Side-chain preferences of a nanobody modelled against a BrnT family toxin

The target was a bacterial BrnT family toxin with the sequence: MNYHHITAFEWDDAKSDACFTERGFDFAYVTHAFLDPKRQVDIDRRWGYGETRFQLHGRIATRVFVVIYALRGTSARIISARKANSREVKAYDNRTH

The starting binder was a 123-residue nanobody (VHH) with the sequence: QVQLVETGGGLVQPGGSLRLSCTASGFTFRVVSANWVRQAPGKGLEWLSGIKLYRDITYYVDSVKGRFTISRDNAKNTLYLQMNSLQPDDTAVYFCARWASESSTSSFLRIYWGQGTQVTVSS

Here is the predicted structure of the unmutated complex.
């Protein structure tokens, strides 16, 4: 396995279906962003006491996606996903340059 | 035990074509997507193409779009990658990867990888 942390994915099916209806992609599709060798992962620091969440910026084909996920061992639980906006794409491109 | 075996790699001259096959054996309950990924010498993994098996939707990275075609034969449990107009920078080990559940009642997906097949594009 390249990128040693992730061997499996899980998610709430209703959220994935909603994402597909609203945005044209589902969570199964965005798992491919984890294969981007230039992906950027940051801690998603939100106010509260819940589990640690991560924000991934990863490219699938021509498009950068933003994926929010949590880890349980080597399994990633996908919480939400969207296309990166233009500012985020520029930041992604500057980091990978 | 689920096994993915890639075949069809080899040495080809620039401009040539190859067809890769990936045959799955063993038992999985729900396959969500099947994908081709490559690793060039000294580089990380690069996702190339996939089929989302729900609705049979295909995806390609721009560098291979128009040159590579992903397809499948469900009766043979086989995924294909037709590669045309190959160039030296297509040289890599090519892997198939399958996102699938281990249980009919789970939304949990495991990533299954093949062992890879070498493709070398050189004069």
């Amino acid at each position: 396995m390249n990128y040693h942390h992730i061997t499996a994915f899980e998610w709430d099916d209703a959220k994935s279906d909603a994402c597909f209806t609203e945005r044209g992609f589902d969570f199964a599709y965005v798992t491919h962003a984890f294969l981007d060798p230039k992906r950027q992962v940051d801690i998603d620091r939100r106010w509260g006491y819940g589990e640690t969440r991560f924000q991934l910026h990863g490219r699938i084909a021509t498009r950068v996606f933003v994926v929010i996920y949590a880890l349980r061992g080597t399994s990633a639980r996908i919480i939400s996903a969207r296309k990166a906006n233009s500012r985020e794409v520029k930041a992604y491109d500057n980091r990978t340059h | 035990q689920v096994q993915l075996v890639e075949t069809g790699g080899g040495l080809v001259q620039p401009g040539g074509s190859l067809r890769l096959s990936c045959t799955a054996s063993g038992f999985t309950f729900r396959v969500v997507s099947a994908n081709w990924v490559r690793q060039a010498p000294g580089k990380g993994l690069e996702w190339l193409s996939g089929i989302k098996l729900y609705r049979d939707i295909t995806y390609y990275v721009d560098s291979v779009k128009g040159r590579f075609t992903i397809s499948r034969d469900n009766a043979k449990n086989t995924l294909y990658l037709q590669m045309n107009s190959l160039q030296p920078d297509d040289t890599a080990v090519y892997f198939c990867a399958r996102w699938a559940s281990e249980s009919s009642t789970s939304s949990f997906l495991r990533i299954y990888w093949g062992q890879g097949t070498q493709v070398t594009v050189s004069s």

Residues are numbered sequentially along each chain, without an antibody numbering scheme. All structures and binding effects described here were computed, and none was measured experimentally.

The site combined a strand of the toxin with a neighbouring helical surface. In the binder's CDR3 loop, Leu109 and Ile111 paired through their backbones with the strand at Phe9 and Thr7, while Trp99 lay against toxin Phe9, Thr31 and Leu35. Binder Asn35 in CDR1 and Trp47 in the framework met toxin His32. In CDR2, Lys52 formed a salt bridge with toxin Asp26, and Arg55 and Tyr59 rested on toxin Phe20 and Tyr29, respectively. Each mutant was made from, and compared with, the best design up to that point, called the reference.

The first swap, W99I, replaced the tryptophan that contacted toxin Phe9, Thr31 and Leu35 and hydrogen-bonded to Thr31. It was predicted to be strongly deleterious. The mutant could not be placed reliably on the toxin, so its contacts are unknown. Isoleucine is much smaller than tryptophan and has no side-chain hydrogen-bond donor, and either difference may have mattered.

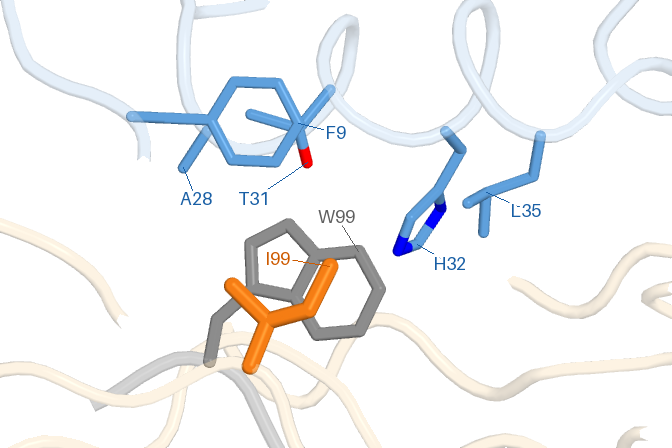
The W99I swap, with the old side chain in gray, the new one in orange, and toxin Phe9, Ala28, Thr31, His32 and Leu35 in blue. The close-ups each come from a single predicted structure, whose polar contacts are dashed; some don't hold up in repeat predictions, and the text doesn't count them.

R110S shortened a CDR3 arginine that only grazed toxin Thr7 and Ala8. The predicted effect was negative, and no dependable model of the complex emerged. Such light contact does not explain the loss, which may have arisen within the binder's own loop.

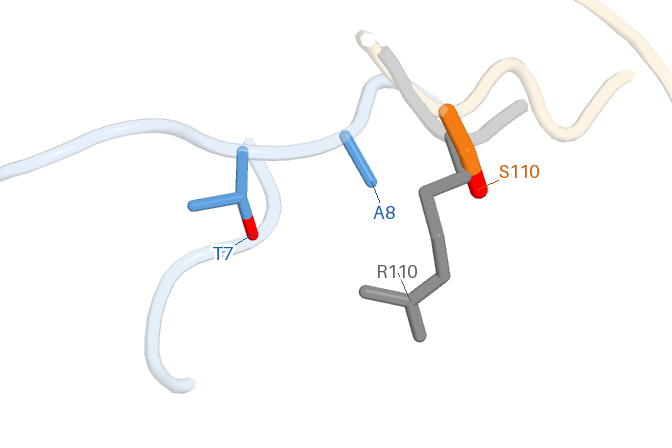
The R110S swap beside toxin Thr7 and Ala8.

In I111Y, tyrosine replaced the isoleucine that paired with the backbone of toxin Thr7 and lay against Thr7 and Phe9. The swap was predicted to be harmful, and it left the binding arrangement uncertain. Isoleucine favors an extended backbone, and a bulky phenol may have fitted poorly where the two chains ran so close together.

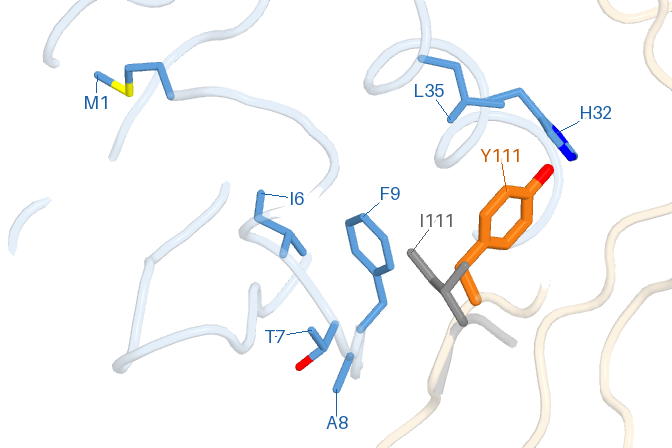
The I111Y swap among toxin residues including Thr7, Phe9, His32 and Leu35.

W99M put a flexible methionine in place of the ring that touched toxin Phe9, Thr31 and Leu35. This mutant was predicted to be deleterious. Its contacts could not be assigned with confidence, but the result suggested that a long nonpolar chain was insufficient to stand in for the flat, hydrogen-bonding indole.

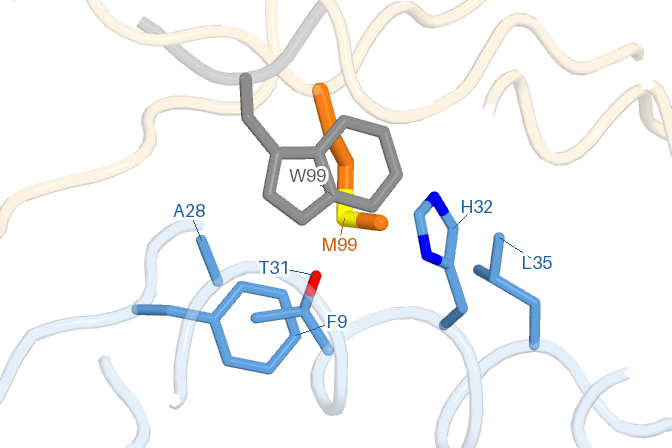
The W99M swap with toxin Phe9, Ala28, Thr31, His32 and Leu35.

L109D introduced aspartate where leucine had leaned on toxin Trp11 and paired with the backbone of Phe9. The predicted effect was strongly negative, with no trustworthy placement of the binder. A carboxylate is costly to remove from water against an aromatic surface, and aspartate is a poor strand former, so both packing and pairing may have suffered.

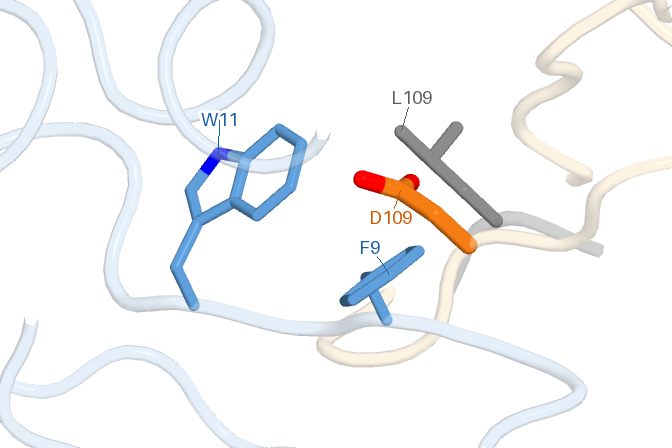
The L109D mutant laid onto the earlier design's pose, beside toxin Phe9 and Trp11.

V32L enlarged a CDR1 valine that made only marginal contact with toxin Ala28. It was predicted to be harmful, and the starting design remained the reference. The modelled complex was too uncertain to supply a reason, although leucine may have crowded its surroundings in the binder.

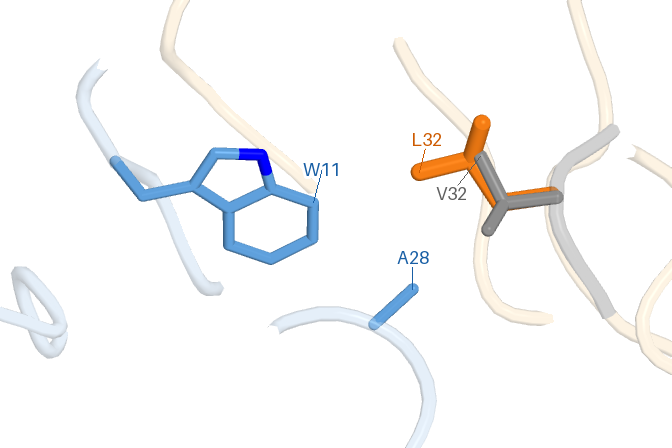
The V32L mutant superimposed on the earlier design's pose, with toxin Trp11 and Ala28.

L109V placed a shorter, beta-branched residue at the CDR3 position that contacted toxin Trp11 and the Phe9 backbone. The swap was predicted to be strongly beneficial, and this mutant became the reference. Val109 kept both interactions. Elsewhere in the binder, Arg30 gained a salt bridge to toxin Asp13, Trp47 a hydrogen bond to His32, and Leu45 a contact with Leu35. Binder Trp47 and Trp99 released toxin Leu35, and Ser107 lost its hydrogen bond to the Trp11 backbone. Valine is nonpolar, unlike aspartate, and favors strands more than leucine does, so it plausibly steadied the paired segment while the interface settled around it.

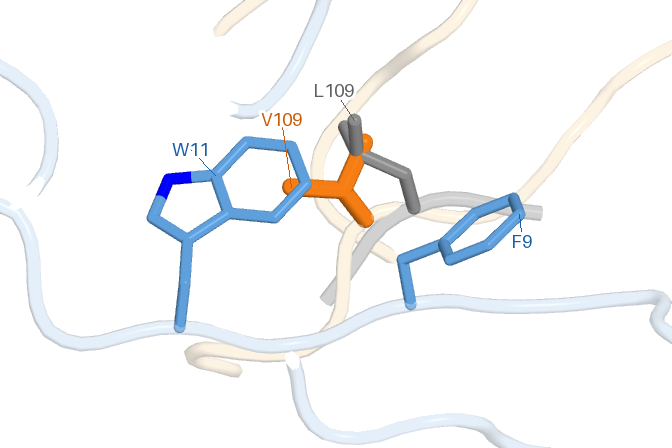
The L109V swap against toxin Phe9 and Trp11.

With Val109 carried forward, S106P altered a CDR3 serine that had no persistent contact with the toxin. It was predicted to be very harmful. Pro106 only brushed toxin Asp13. The binder gained some contacts, including backbone pairing between its Ser107 and toxin Trp11, but lost the links from its Arg30 to Asp13, Trp47 to His32 (the hydrogen bond) and Lys52 to Phe20. Proline restricts the backbone, and may have bent the loop in a way that disturbed distant contacts.

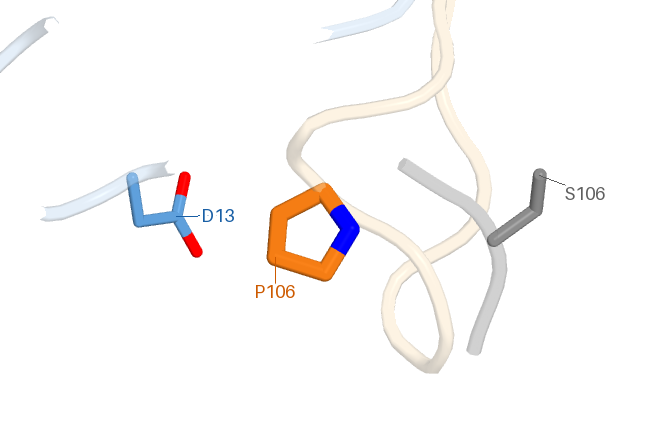
The S106P swap near toxin Asp13, with the old binder laid onto the new pose.

R110F exchanged the arginine that skimmed toxin Thr7 and Ala8 for an aromatic residue. The predicted effect was large and negative, and the model gave no reliable complex. With little toxin surface to cover here, a hydrophobic ring probably had little to offer in return for the lost charged side chain.

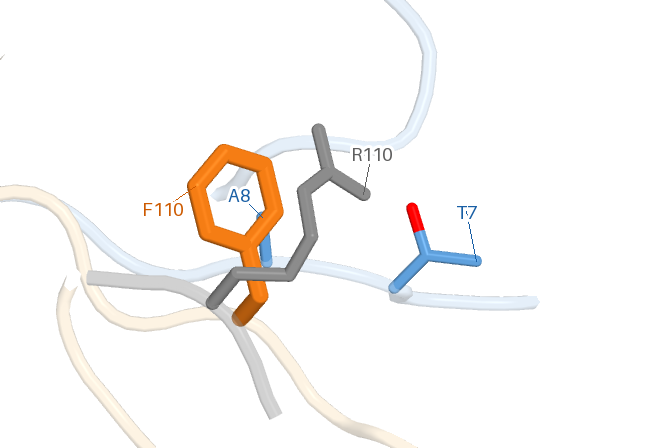
The R110F swap next to toxin Thr7 and Ala8.

R110K kept the positive charge at the same position, on the fringe of toxin Thr7 and Ala8. It was predicted to be neutral and was not carried forward. Lys110 touched these residues just as lightly, and binder Ile111 gained packing against toxin Thr7. The guanidinium group of arginine thus appeared dispensable.

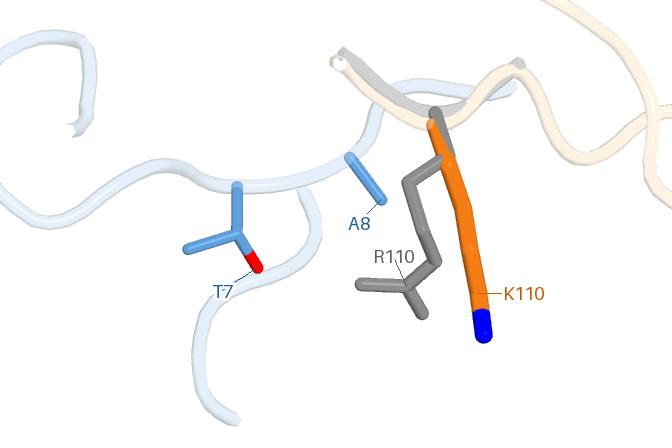
The R110K swap alongside toxin Thr7 and Ala8.

F108P replaced a CDR3 phenylalanine that, in the reference, rested on toxin Glu10. The swap was predicted to be harmless but offered no advantage, so Phe108 stayed. Pro108 also lay against Glu10, suggesting that a compact ring sufficed and that the backbone accommodated proline more readily here than at position 106.

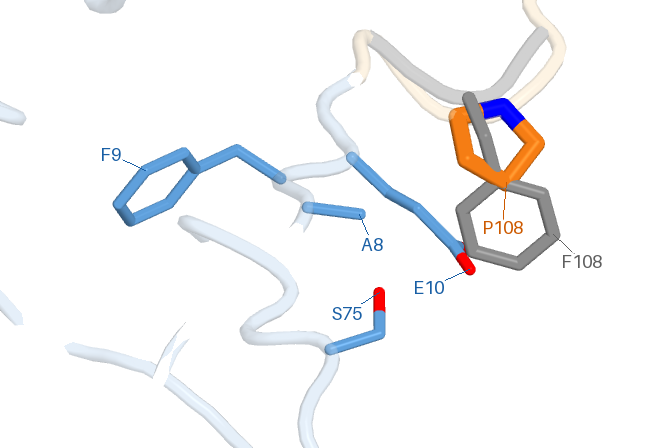
The F108P swap with toxin Ala8, Phe9, Glu10 and Ser75.

R110E reversed the charge of the arginine bordering toxin Thr7 and Ala8. The predicted effect was neutral, leaving the reference unchanged, and Glu110 made the same faint contacts. Arginine, lysine and glutamate were therefore comparable, whereas phenylalanine and, in the starting design, serine were not. The position seemed to prefer a long, charged side chain of either sign, perhaps because it stayed largely in water.

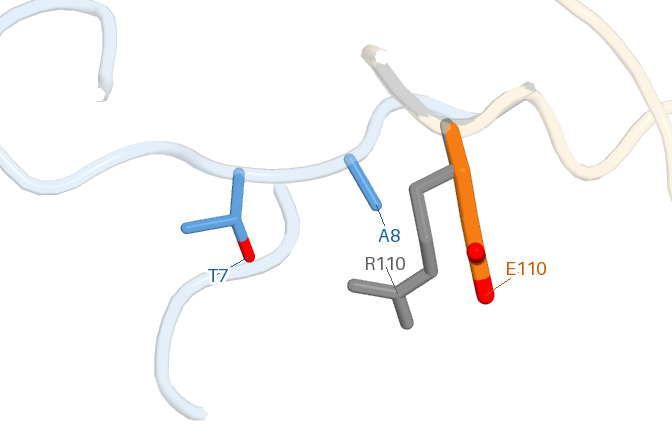
The R110E swap near toxin Thr7 and Ala8.

W99L removed the tryptophan that now lay against toxin Tyr3 and His32 while still hydrogen-bonding to Thr31. It was predicted to be strongly deleterious. Leu99 packed only against Thr31, and binder Lys52 lost toxin Phe20. New contacts from binder Trp47, Phe108 and Val109 to toxin Leu35, Ala8 and Phe9, respectively, evidently did not compensate. Leucine probably lacked both the reach and the polar group needed here.

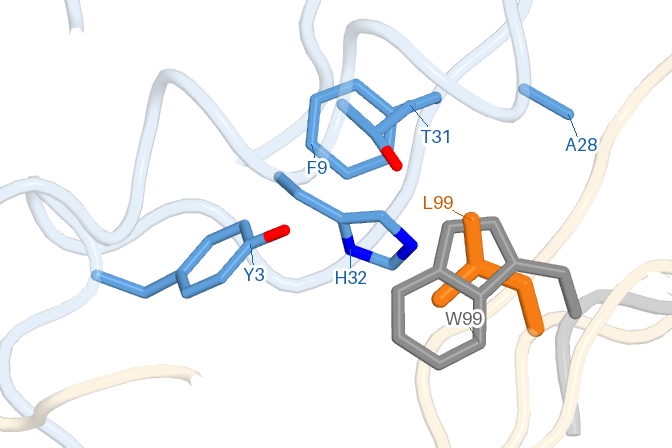
The W99L swap among toxin Tyr3, Phe9, Ala28, Thr31 and His32.

K52I put isoleucine in place of the CDR2 lysine that contacted toxin Phe20 and formed a salt bridge with Asp26. The swap was predicted to be helpful, and it joined L109V in a new reference. Ile52 settled against toxin Ala28, and Asp26 found other partners: binder Tyr54 hydrogen-bonded to it, and Arg55 packed against it while gaining a salt bridge to toxin Asp17. The bridge from binder Arg30 to toxin Asp13 was lost. A nonpolar side chain probably suited the alanine methyl group, and the lysine's charge seemed expendable because its neighbours could serve the acidic residues.

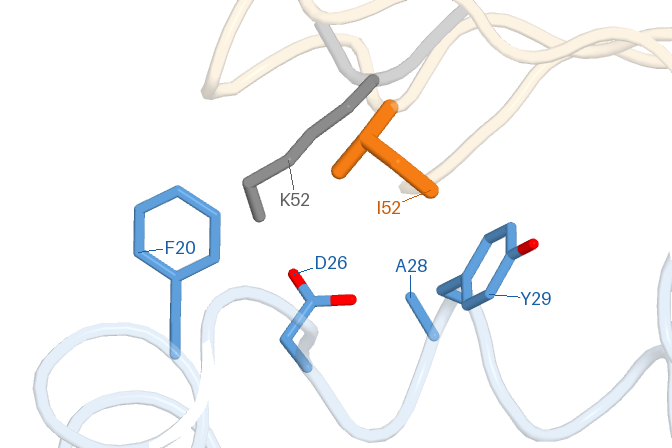
The K52I swap with toxin Phe20, Asp26, Ala28 and Tyr29.

W99F retained an aromatic ring where tryptophan had contacted toxin Tyr3, Thr31 and His32 and hydrogen-bonded to Thr31. The predicted effect was negative. The binder shifted, and Phe99 lay against toxin Phe9, Thr31, His32 and Leu35 without the hydrogen bond. Toxin His32 bonded to binder Ser33 instead of Asn35, and binder Leu45 left toxin Met1 and Leu35. Aromatic packing alone apparently could not hold the arrangement that the larger indole and its NH group supported.

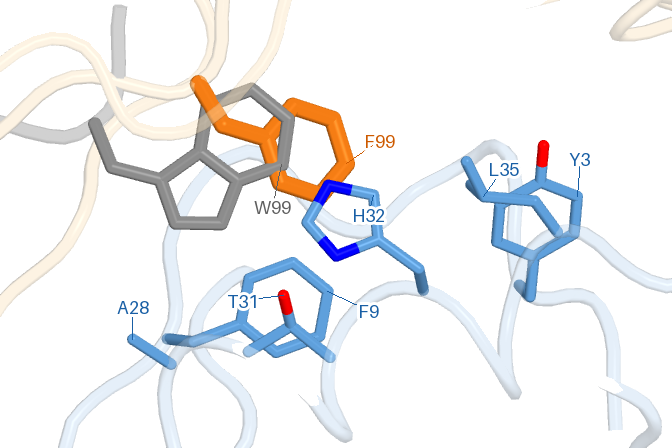
The W99F swap surrounded by toxin Tyr3, Phe9, Ala28, Thr31, His32 and Leu35.

D56L substituted leucine for a CDR2 aspartate that had no lasting contact with the toxin. It was predicted to be very harmful. Leu56 made no steady contact either. Binder Trp47 and Trp99 took over toxin Leu35 from Leu45, while binder Phe95 lost toxin Met1 and Trp99 lost Tyr3. These remote changes do not readily explain so large an effect; the aspartate may have helped shape the CDR2 turn carrying Tyr54 and Arg55.

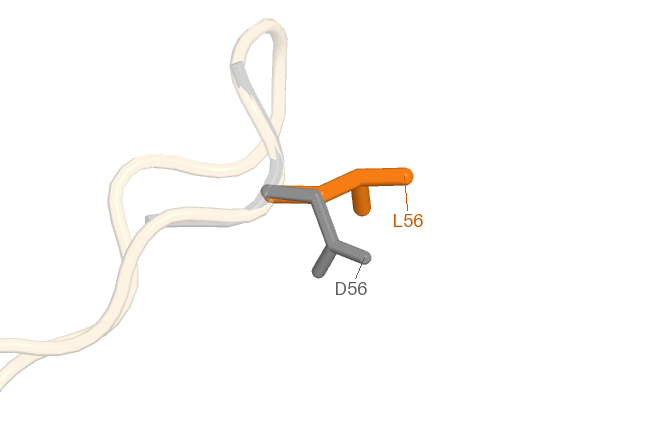
The D56L swap, with no toxin residue near enough to be drawn.

W99L was then made in the reference containing Ile52, where the tryptophan touched toxin Tyr3, Thr31 and His32. In this setting it was predicted to be deleterious. Leu99 scarcely reached toxin Phe9 and Thr31. Binder Ser107 gained backbone pairing with toxin Trp11, but framework Leu45 lost toxin Met1 and Leu35, and framework Asp62 lost toxin Thr62. The change in CDR2 had apparently not relieved the need for tryptophan.

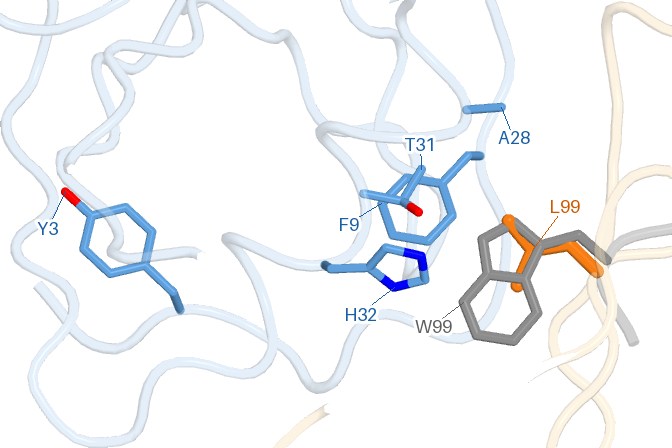
The W99L swap in the Ile52 background, with toxin Tyr3, Phe9, Ala28, Thr31 and His32.

I52V trimmed one carbon from the isoleucine resting on toxin Ala28. The predicted effect was strongly negative. The binder moved, and Val52 met toxin His32 instead. Binder Trp47 lost its hydrogen bond to His32, Leu45 traded toxin Met1 and Leu35 for His4, and Trp99 gained toxin Phe9. Since both side chains are nonpolar and beta-branched, the extra reach of isoleucine was the likely difference.

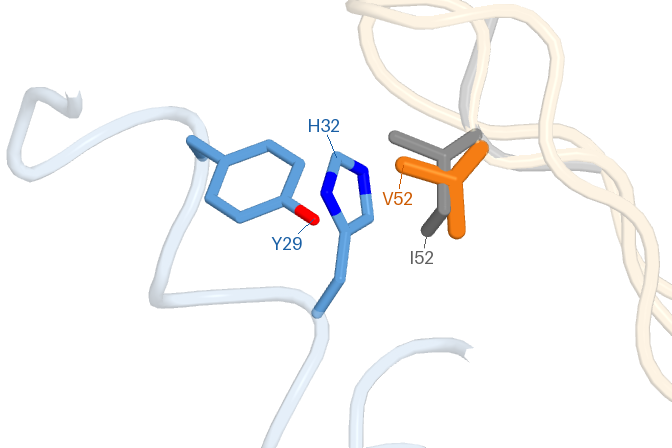
The I52V swap near toxin Tyr29 and His32, with the old binder superimposed on the new pose.

The best design overall carried L109V and K52I. It was predicted to be far better than the starting nanobody, and its interface was modelled with confidence.

Its sequence was: QVQLVETGGGLVQPGGSLRLSCTASGFTFRVVSANWVRQAPGKGLEWLSGIILYRDITYYVDSVKGRFTISRDNAKNTLYLQMNSLQPDDTAVYFCARWASESSTSSFVRIYWGQGTQVTVSS

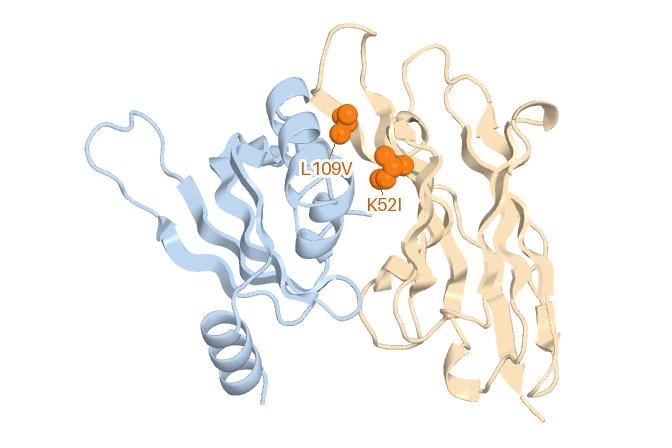
The whole final complex, with the toxin in pale blue, the binder in pale orange, and the changed side chains, Ile52 and Val109, as orange spheres.

Taken together, the predictions favored a binder whose CDR3 paired with the toxin strand at Thr7 and Phe9 through nonpolar, beta-branched residues, namely Val109 beside toxin Trp11 and Ile111 over Tyr3, Thr7 and Phe9. They favored tryptophan at binder position 99, where it combined broad packing with a hydrogen bond to toxin Thr31, and isoleucine at 52 against toxin Ala28, leaving binder Tyr54 and Arg55 to engage the acidic patch of Asp17 and Asp26. Binder Asn35 and Trp47 held toxin His32, and framework Leu45, Phe95 and Trp113 covered the toxin's amino terminus, although these positions were never varied.

The predictions allowed proline at binder position 108 and a long side chain of either charge at 110. They disfavored every tested replacement of Trp99, aspartate at 109, tyrosine at 111, valine at 52, and serine or phenylalanine at 110. They also favored retaining Val32, Asp56 and Ser106 over the single alternative tried at each, so having little contact with the toxin did not make a binder residue safe to change.